User: What surface does this minibinder cover on the SAV-6107-like HEPN domain-containing protein from Actinomycetes?

Target: MGEISGTWQPADAERSAAWELYLELVTRVSVEELHPDEGFLREALTSLYTFFGTTRDILRRYGPDVAPPLAPGHVSFGVLAVTVLNRVLRPLLASWHPRLAAYESRRPEGHDPVAWERAWDHAPALRTQLTEVRRTLASLARTLQKVADVSDLIDLPAPRSPGLGADRGTPPPQVRADPDGPES

Starting binder: NLSFSDQITIFLLMIEIIELYLELNKKRKKRKKNGGDDDDEEEEEILRRLYRVQEELAKAIRNQ

Folding the sequences together gives this model.
């Protein structure tokens, strides 16, 4: 890793990719915190695996426009997305997917799958790491929202009809409530 | 090899750097609008924080 310095000016493609990934994070419950007894560990891992694939799909669709060659002091959406894949998601998934699968394969016929999962000796350790990842993804979501929209998306202008759709919208009312998106 | 916790730390340091870049861009855009009359103290504080976080990231990566 070279030095990181200077400023970042996101390109239009990077802002669009950030918005898309932000929507995937906040519309899926993958960023909600887990309590020790909350949720089904299999579902949590599957959700993160799906998010891994979604992030890869975004990178493929936007192509190199979101990963331009880096000059000193520049950061791209591509670097950020690849970093979340390889440093945050892959280590957890690679460690836990096969271990939970092996344990699931030992469940006796007729046993309740939820009770079987909660009896797993390693369930607390997995829940701890899932909690850390979900908090990390919540931080990512907040940052992606800022990259995609510094004020215009929050203020979403009403359609303006001076005969052309290219004009900027009227400033939004100051009394608009915060978005109702999920937080975790 | 880096531990899981170390990988998370590296990513969160990158997140913080990005947020500081965005704050800096906003301050520079606001100062440009005001004809350069804005107080530079806030920009200098952002730059000091950015330098510190970049040094932390460099240290964390050197442990790879």
């Amino acid at each position: 890793m070279g030095e990181i310095s200077g400023t970042w000016q996101p390109a239009d493609a990077e802002r669009s990719a950030a918005w898309e990934l932000y929507l995937e994070l906040v519309t899926r419950v993958s960023v909600e915190e887990l309590h020790p007894d909350e949720g089904f560990l299999r579902e949590a891992l599957t959700s993160l695996y799906t998010f891994f694939g979604t992030t890869r799909d975004i990178l493929r669709r936007y192509g190199p426009d979101v990963a331009p060659p880096l000059a000193p002091g520049h950061v791209s959406f591509g670097v950020l997305a690849v970093t979340v894949l390889n440093r945050v998601l892959r280590p957890l998934l690679a460690s836990w997917h096969p271990r939970l699968a092996a344990y699931e394969s030992r469940r006796p016929e007729g046993h309740d799958p939820v009770a079987w999962e909660r009896a797993w000796d390693h369930a607390p350790a997995l829940r701890t790491q899932l909690t850390e990842v979900r908090r990390t993804l919540a931080s990512l979501a907040r940052t992606l929202q800022k990259v995609a929209d510094v004020s215009d998306l929050i203020d979403l202008p009403a359609p303006r009809s001076p005969g052309l759709g290219a004009d900027r919208g009227t400033p939004p009312p100051q009394v608009r409530a915060d978005p109702d998106g999920p937080e975790s | 090899n880096l531990s899981f916790s170390d990988q998370i730390t590296i990513f969160l340091l990158m997140i913080e750097i990005i947020e500081l870049y965005l704050e800096l861009n906003k301050k520079r855009k606001k100062r440009k609008k005001n004809g350069g009359d804005d107080d530079d103290e806030e920009e200098e504080e952002i730059l000091r924080r950015l330098y510190r976080v970049q040094e932390e990231l460099a240290k964390a990566i050197r442990n790879q």

Advisor: Its first helix lies across a largely hydrophobic helical face that includes target Leu80, Val84, Val88 and Leu140, bordered by Arg87, Lys146 and loops around Trp8 and Val75. All structures and binding changes here are computed, not measured.

User: Taking this design as the reference, does swapping binder isoleucine 15 to methionine gain or lose affinity?

Advisor: It loses a great deal of predicted affinity. Isoleucine rests against target Leu140 and Thr143. Methionine keeps Leu140 and reaches Leu80 and Ser139 but leaves Thr143, while binder Ile8 loses target Thr136. The branched side chain may fit this pose better.

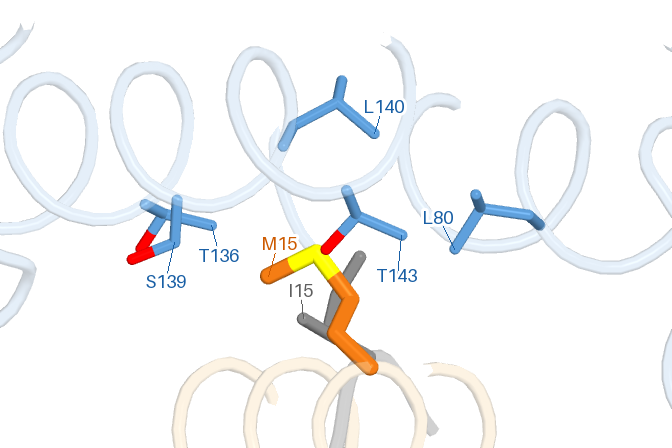
Isoleucine 15 to methionine, with the old side chain gray, the new one orange, and target residues, including Leu140 and Thr143, blue. Here and below, any dashes link polar atoms that lie close in one sampled model; the description keeps to bonds found in a majority of the models.

User: How does swapping glutamine 64 to lysine compare?

Advisor: It is predicted to bind comparably. The binder's terminal glutamine only grazes target Arg87, and lysine finds no lasting partner, so glutamine stays.

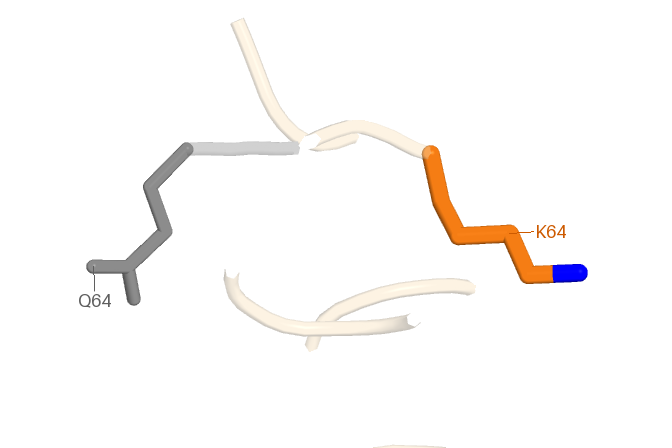
Glutamine 64 to lysine, with no target residue near enough to draw.

User: How would binding shift with asparagine 25 to tyrosine?

Advisor: It would likely weaken, by prediction. Asparagine hydrogen-bonds to target Gln9 and the Trp8 backbone. Tyrosine merely leans on Gln9 and the binder shifts, suggesting that the ring suits this loop poorly.

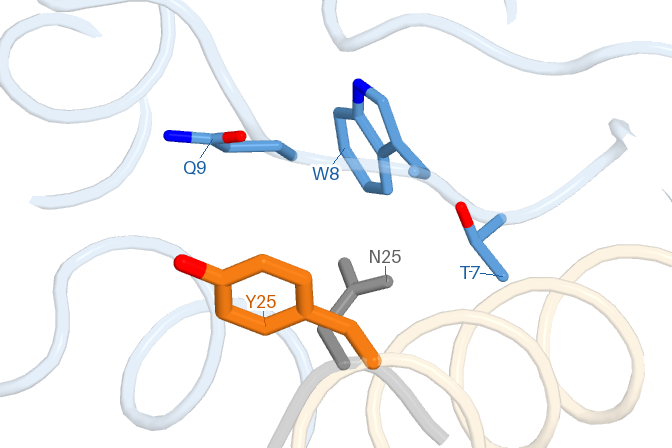
Asparagine 25 to tyrosine, beside target Thr7, Trp8 and Gln9.

User: Does leucine 22 to glutamine weaken the interaction?

Advisor: Yes, the modelled interaction weakens. Leucine sits against target Lys146 and Val147, whereas glutamine just brushes Trp8 and Val147 in an altered pose. A polar amide probably covers this patch less well.

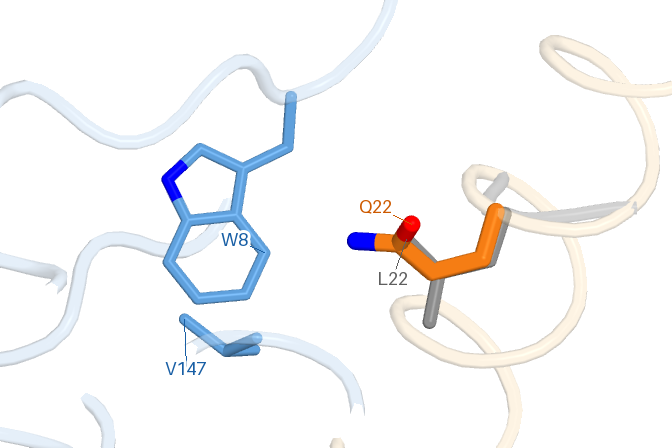
Leucine 22 to glutamine, near target Trp8 and Val147.

User: What happens with phenylalanine 11 to aspartate?

Advisor: Predicted binding deteriorates sharply. The ring nestles among target Leu80, Thr83, Val84, Val88, Thr136 and Leu140. The variant cannot be placed reliably, so its contacts are unknown, but a small charged group would presumably leave this hydrophobic pocket unfilled and be costly to bury.

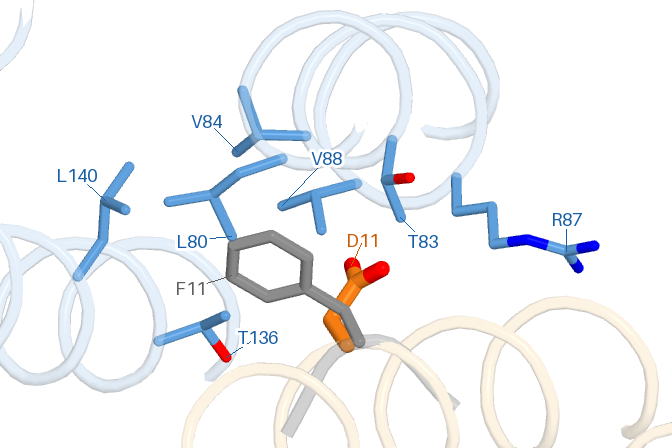
Phenylalanine 11 to aspartate, overlaid on the earlier pose among target Leu80, Val84, Val88 and Leu140.

User: Would you expect isoleucine 17 to phenylalanine to help?

Advisor: No, it is expected to hinder engagement. Isoleucine has no stable target contact. The ring reaches target Val75, but the pose moves: binder Tyr21 loses Val75, and binder Asn25 loses its bond to target Trp8. The added bulk seems to displace useful neighbours.

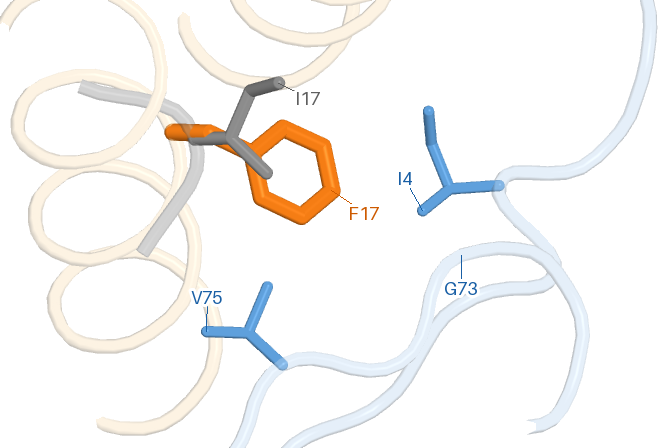
Isoleucine 17 to phenylalanine, near target Ile4, Gly73 and Val75.

User: Does glutamate 19 to proline gain or lose affinity?

Advisor: It loses heavily in the predictions. Glutamate hydrogen-bonds to target Thr143 and forms a salt bridge with Lys146. Proline only rests against Lys146, and may also distort the binder's helix.

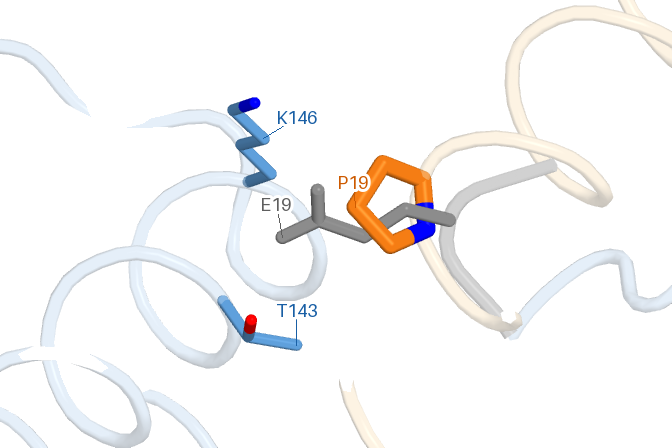
Glutamate 19 to proline, beside target Thr143 and Lys146.

User: How does isoleucine 17 to leucine compare with the reference?

Advisor: Computed binding is comparable. Neither side chain holds a target contact. The pose and some contacts elsewhere change without net benefit, so the starting design remains the reference.

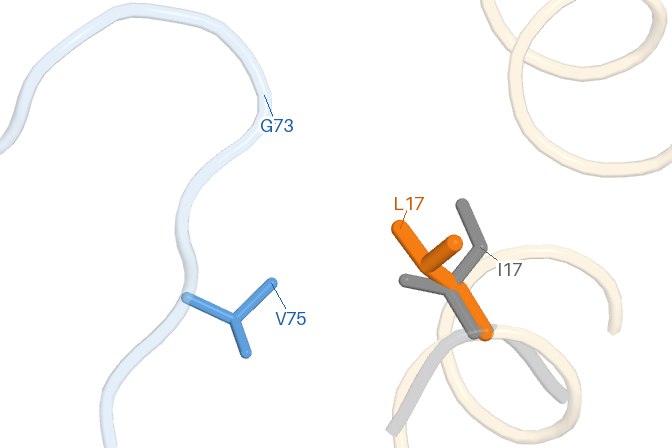
Isoleucine 17 to leucine, near target Gly73 and Val75.

User: How would binding shift with glutamine 64 to glutamate?

Advisor: It is predicted to strengthen, and this becomes the reference. Both residues only skim target Arg87, though binder Leu22 gains target Pro10. Attraction to the positive arginine is plausible, but lysine here carries no clear penalty, and the contacts don't settle the cause.

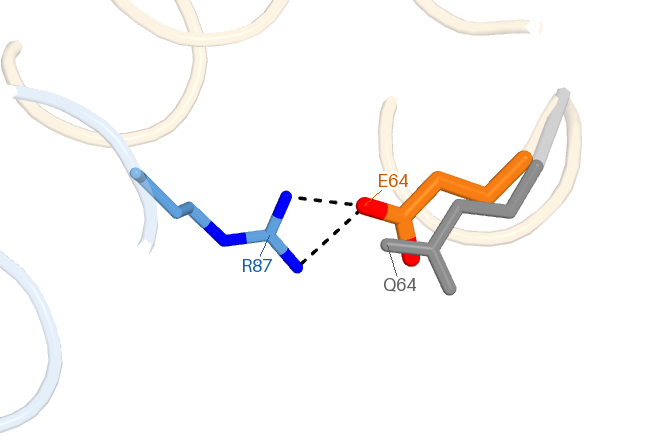
Glutamine 64 to glutamate, near target Arg87.

User: On this reference, does isoleucine 15 to methionine weaken the interaction?

Advisor: Yes, the predicted weakening is large. Methionine trades target Thr143 for Ser139 while keeping Leu140. Binder Ile18 also loses Thr143, and binder Met14 loses target Val79 and Leu80, suggesting that the disturbance spreads along the helix.

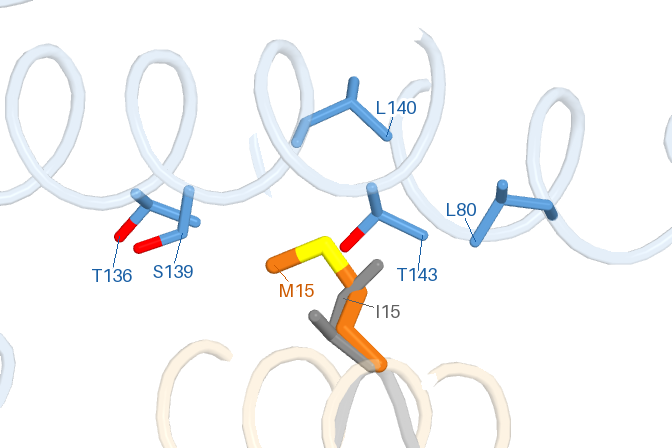
Isoleucine 15 to methionine, among target Ser139, Leu140 and Thr143.

User: What happens with tyrosine 21 to aspartate?

Advisor: Modelled binding improves, so this swap joins Glu64 in the reference. Tyrosine lies against target Gly6, Thr7 and Val75 and hydrogen-bonds to the Gly73 backbone. Aspartate instead touches target Trp8 and hydrogen-bonds to His74. The binder resettles, bringing its Met14 and Ile17 onto target Val75, although some contacts go, including binder Asn25's bond to target Gln9. A short polar side chain may fit better between these loops.

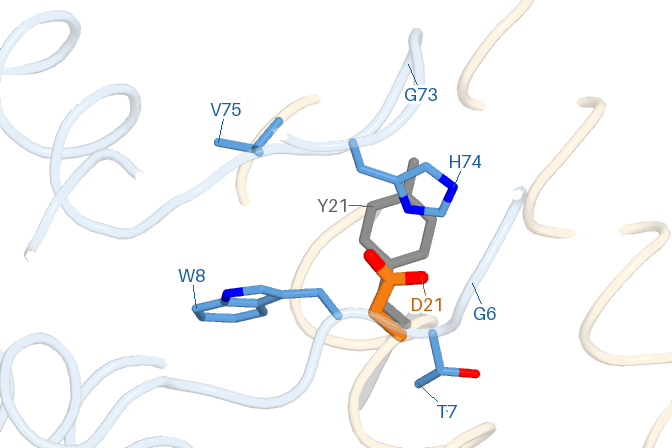
Tyrosine 21 to aspartate, among target Trp8, Gly73, His74 and Val75.

User: Would you expect methionine 14 to tryptophan to help?

Advisor: No, the prediction is that it hinders. Tryptophan keeps methionine's contacts with target Val75 and Thr83 and adds Val79 and Leu80. However, binder Gln7 loses its hydrogen bond to target Arg87, and binder Ile8 leaves target Thr136. The large ring may lever the helix out of position.

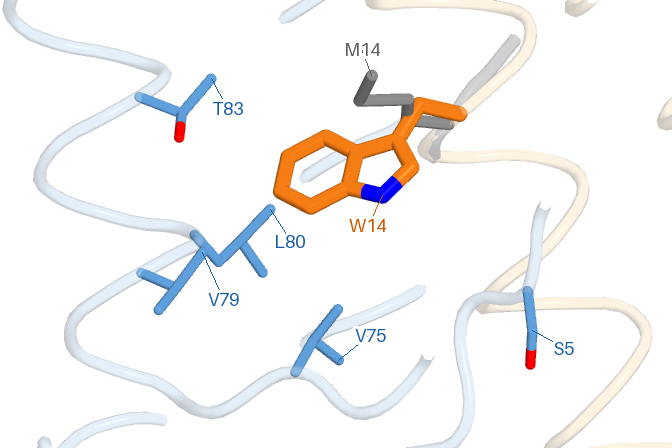
Methionine 14 to tryptophan, against target Val75, Val79, Leu80 and Thr83.

User: With Asp21 in the binder, does isoleucine 15 to methionine gain or lose affinity?

Advisor: Neither, as computed, and isoleucine stays. Methionine now keeps all of isoleucine's partners, target Ser139, Leu140 and Thr143, and adds Leu80. Retaining Thr143 may be why this trial differs from the earlier ones.

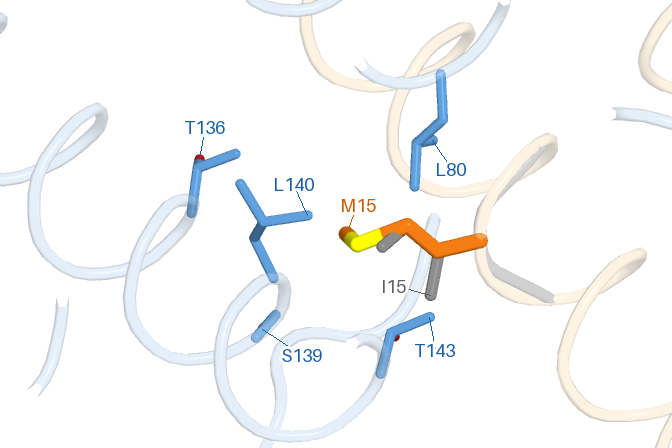
Isoleucine 15 to methionine, beside target Leu80, Ser139, Leu140 and Thr143.

User: How does binder serine 5 to lysine compare?

Advisor: Predicted binding is about the same. Neither residue engages the target consistently, and binder Ile8 loses target Val88 and Thr136 without evident cost.

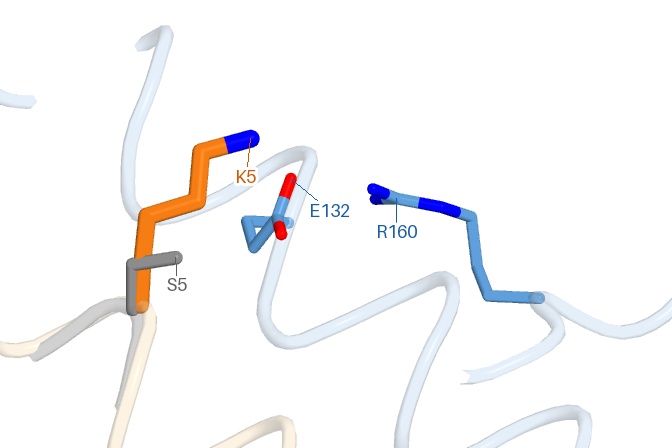
Serine 5 to lysine, near target Glu132 and Arg160.

User: How would binding shift with leucine 50 to histidine?

Advisor: No real shift is expected. On the binder's second helix, leucine grazes target His74, while histidine settles against target Ile4. Binder Gln54 loses its hydrogen bond to the target's Gly73 backbone, perhaps cancelling any gain.

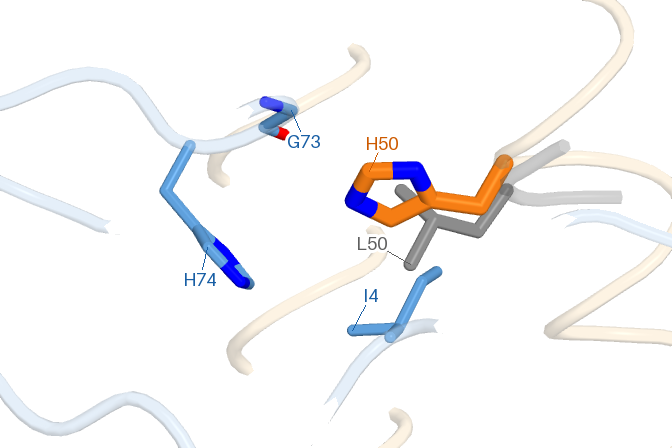
Leucine 50 to histidine, near target Ile4, Gly73 and His74.

User: Does aspartate 37 to glutamate weaken the interaction?

Advisor: No, the modelled interaction is essentially unaffected. This second-helix position keeps its charge and stays clear of the target. A new hydrogen bond from binder Arg28 to target Ser5 brings no apparent advantage.

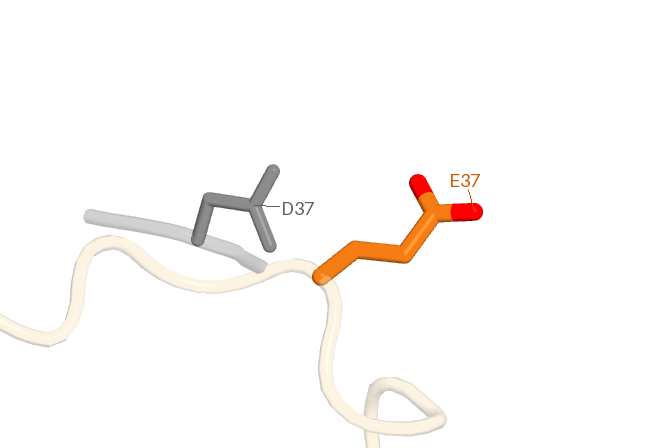
Aspartate 37 to glutamate, with no target residue near enough to draw.

User: What happens with lysine 26 to isoleucine?

Advisor: Predicted binding stays level. The pose moves, but neither side chain maintains a target contact from this first-helix position, and the reference stands.

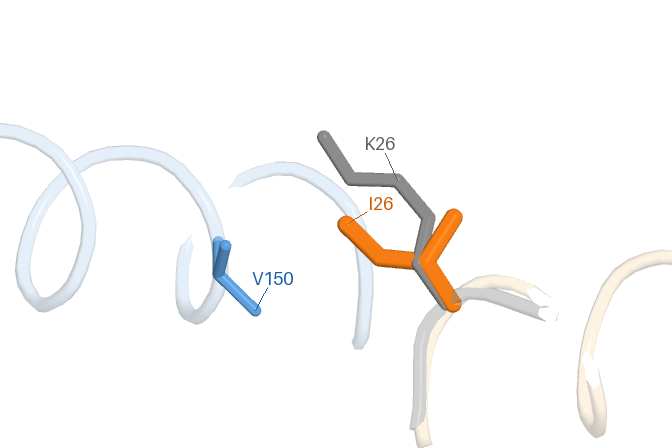
Lysine 26 to isoleucine, near target Val150.

User: Which design is best overall, and what does this target want?

Advisor: The best carries tyrosine 21 to aspartate and glutamine 64 to glutamate. It is predicted to bind better than the start, with a confidently modelled interface.

Final binder: NLSFSDQITIFLLMIEIIELDLELNKKRKKRKKNGGDDDDEEEEEILRRLYRVQEELAKAIRNE

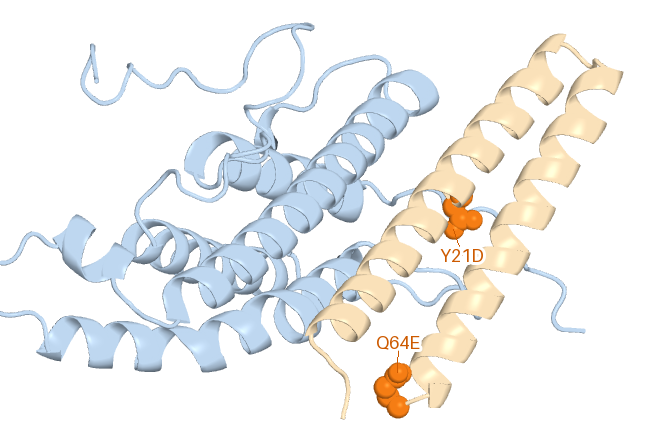
The final complex, with the target pale blue, the binder pale orange, and the changed side chains, Asp21 and Glu64, as orange spheres.

The predictions favor a hydrophobic stripe along the binder's first helix: aromatic Phe11 in the pocket between target helices, Ile15 against target Leu140 and Thr143, and Leu22 against target Val147. Binder Phe4, Ile8 and Ile18 extend the stripe, though no trial tests them.

Around it, they favor polar partners: binder Gln7 for target Arg87, binder Glu19 for target Thr143 and Lys146, binder Asp21 for target His74, and glutamate at the binder's end. They disfavor charge at binder position 11, proline at 19, a polar amide at 22, and bulky rings at 14, 17 and 25, even where a ring adds contacts of its own.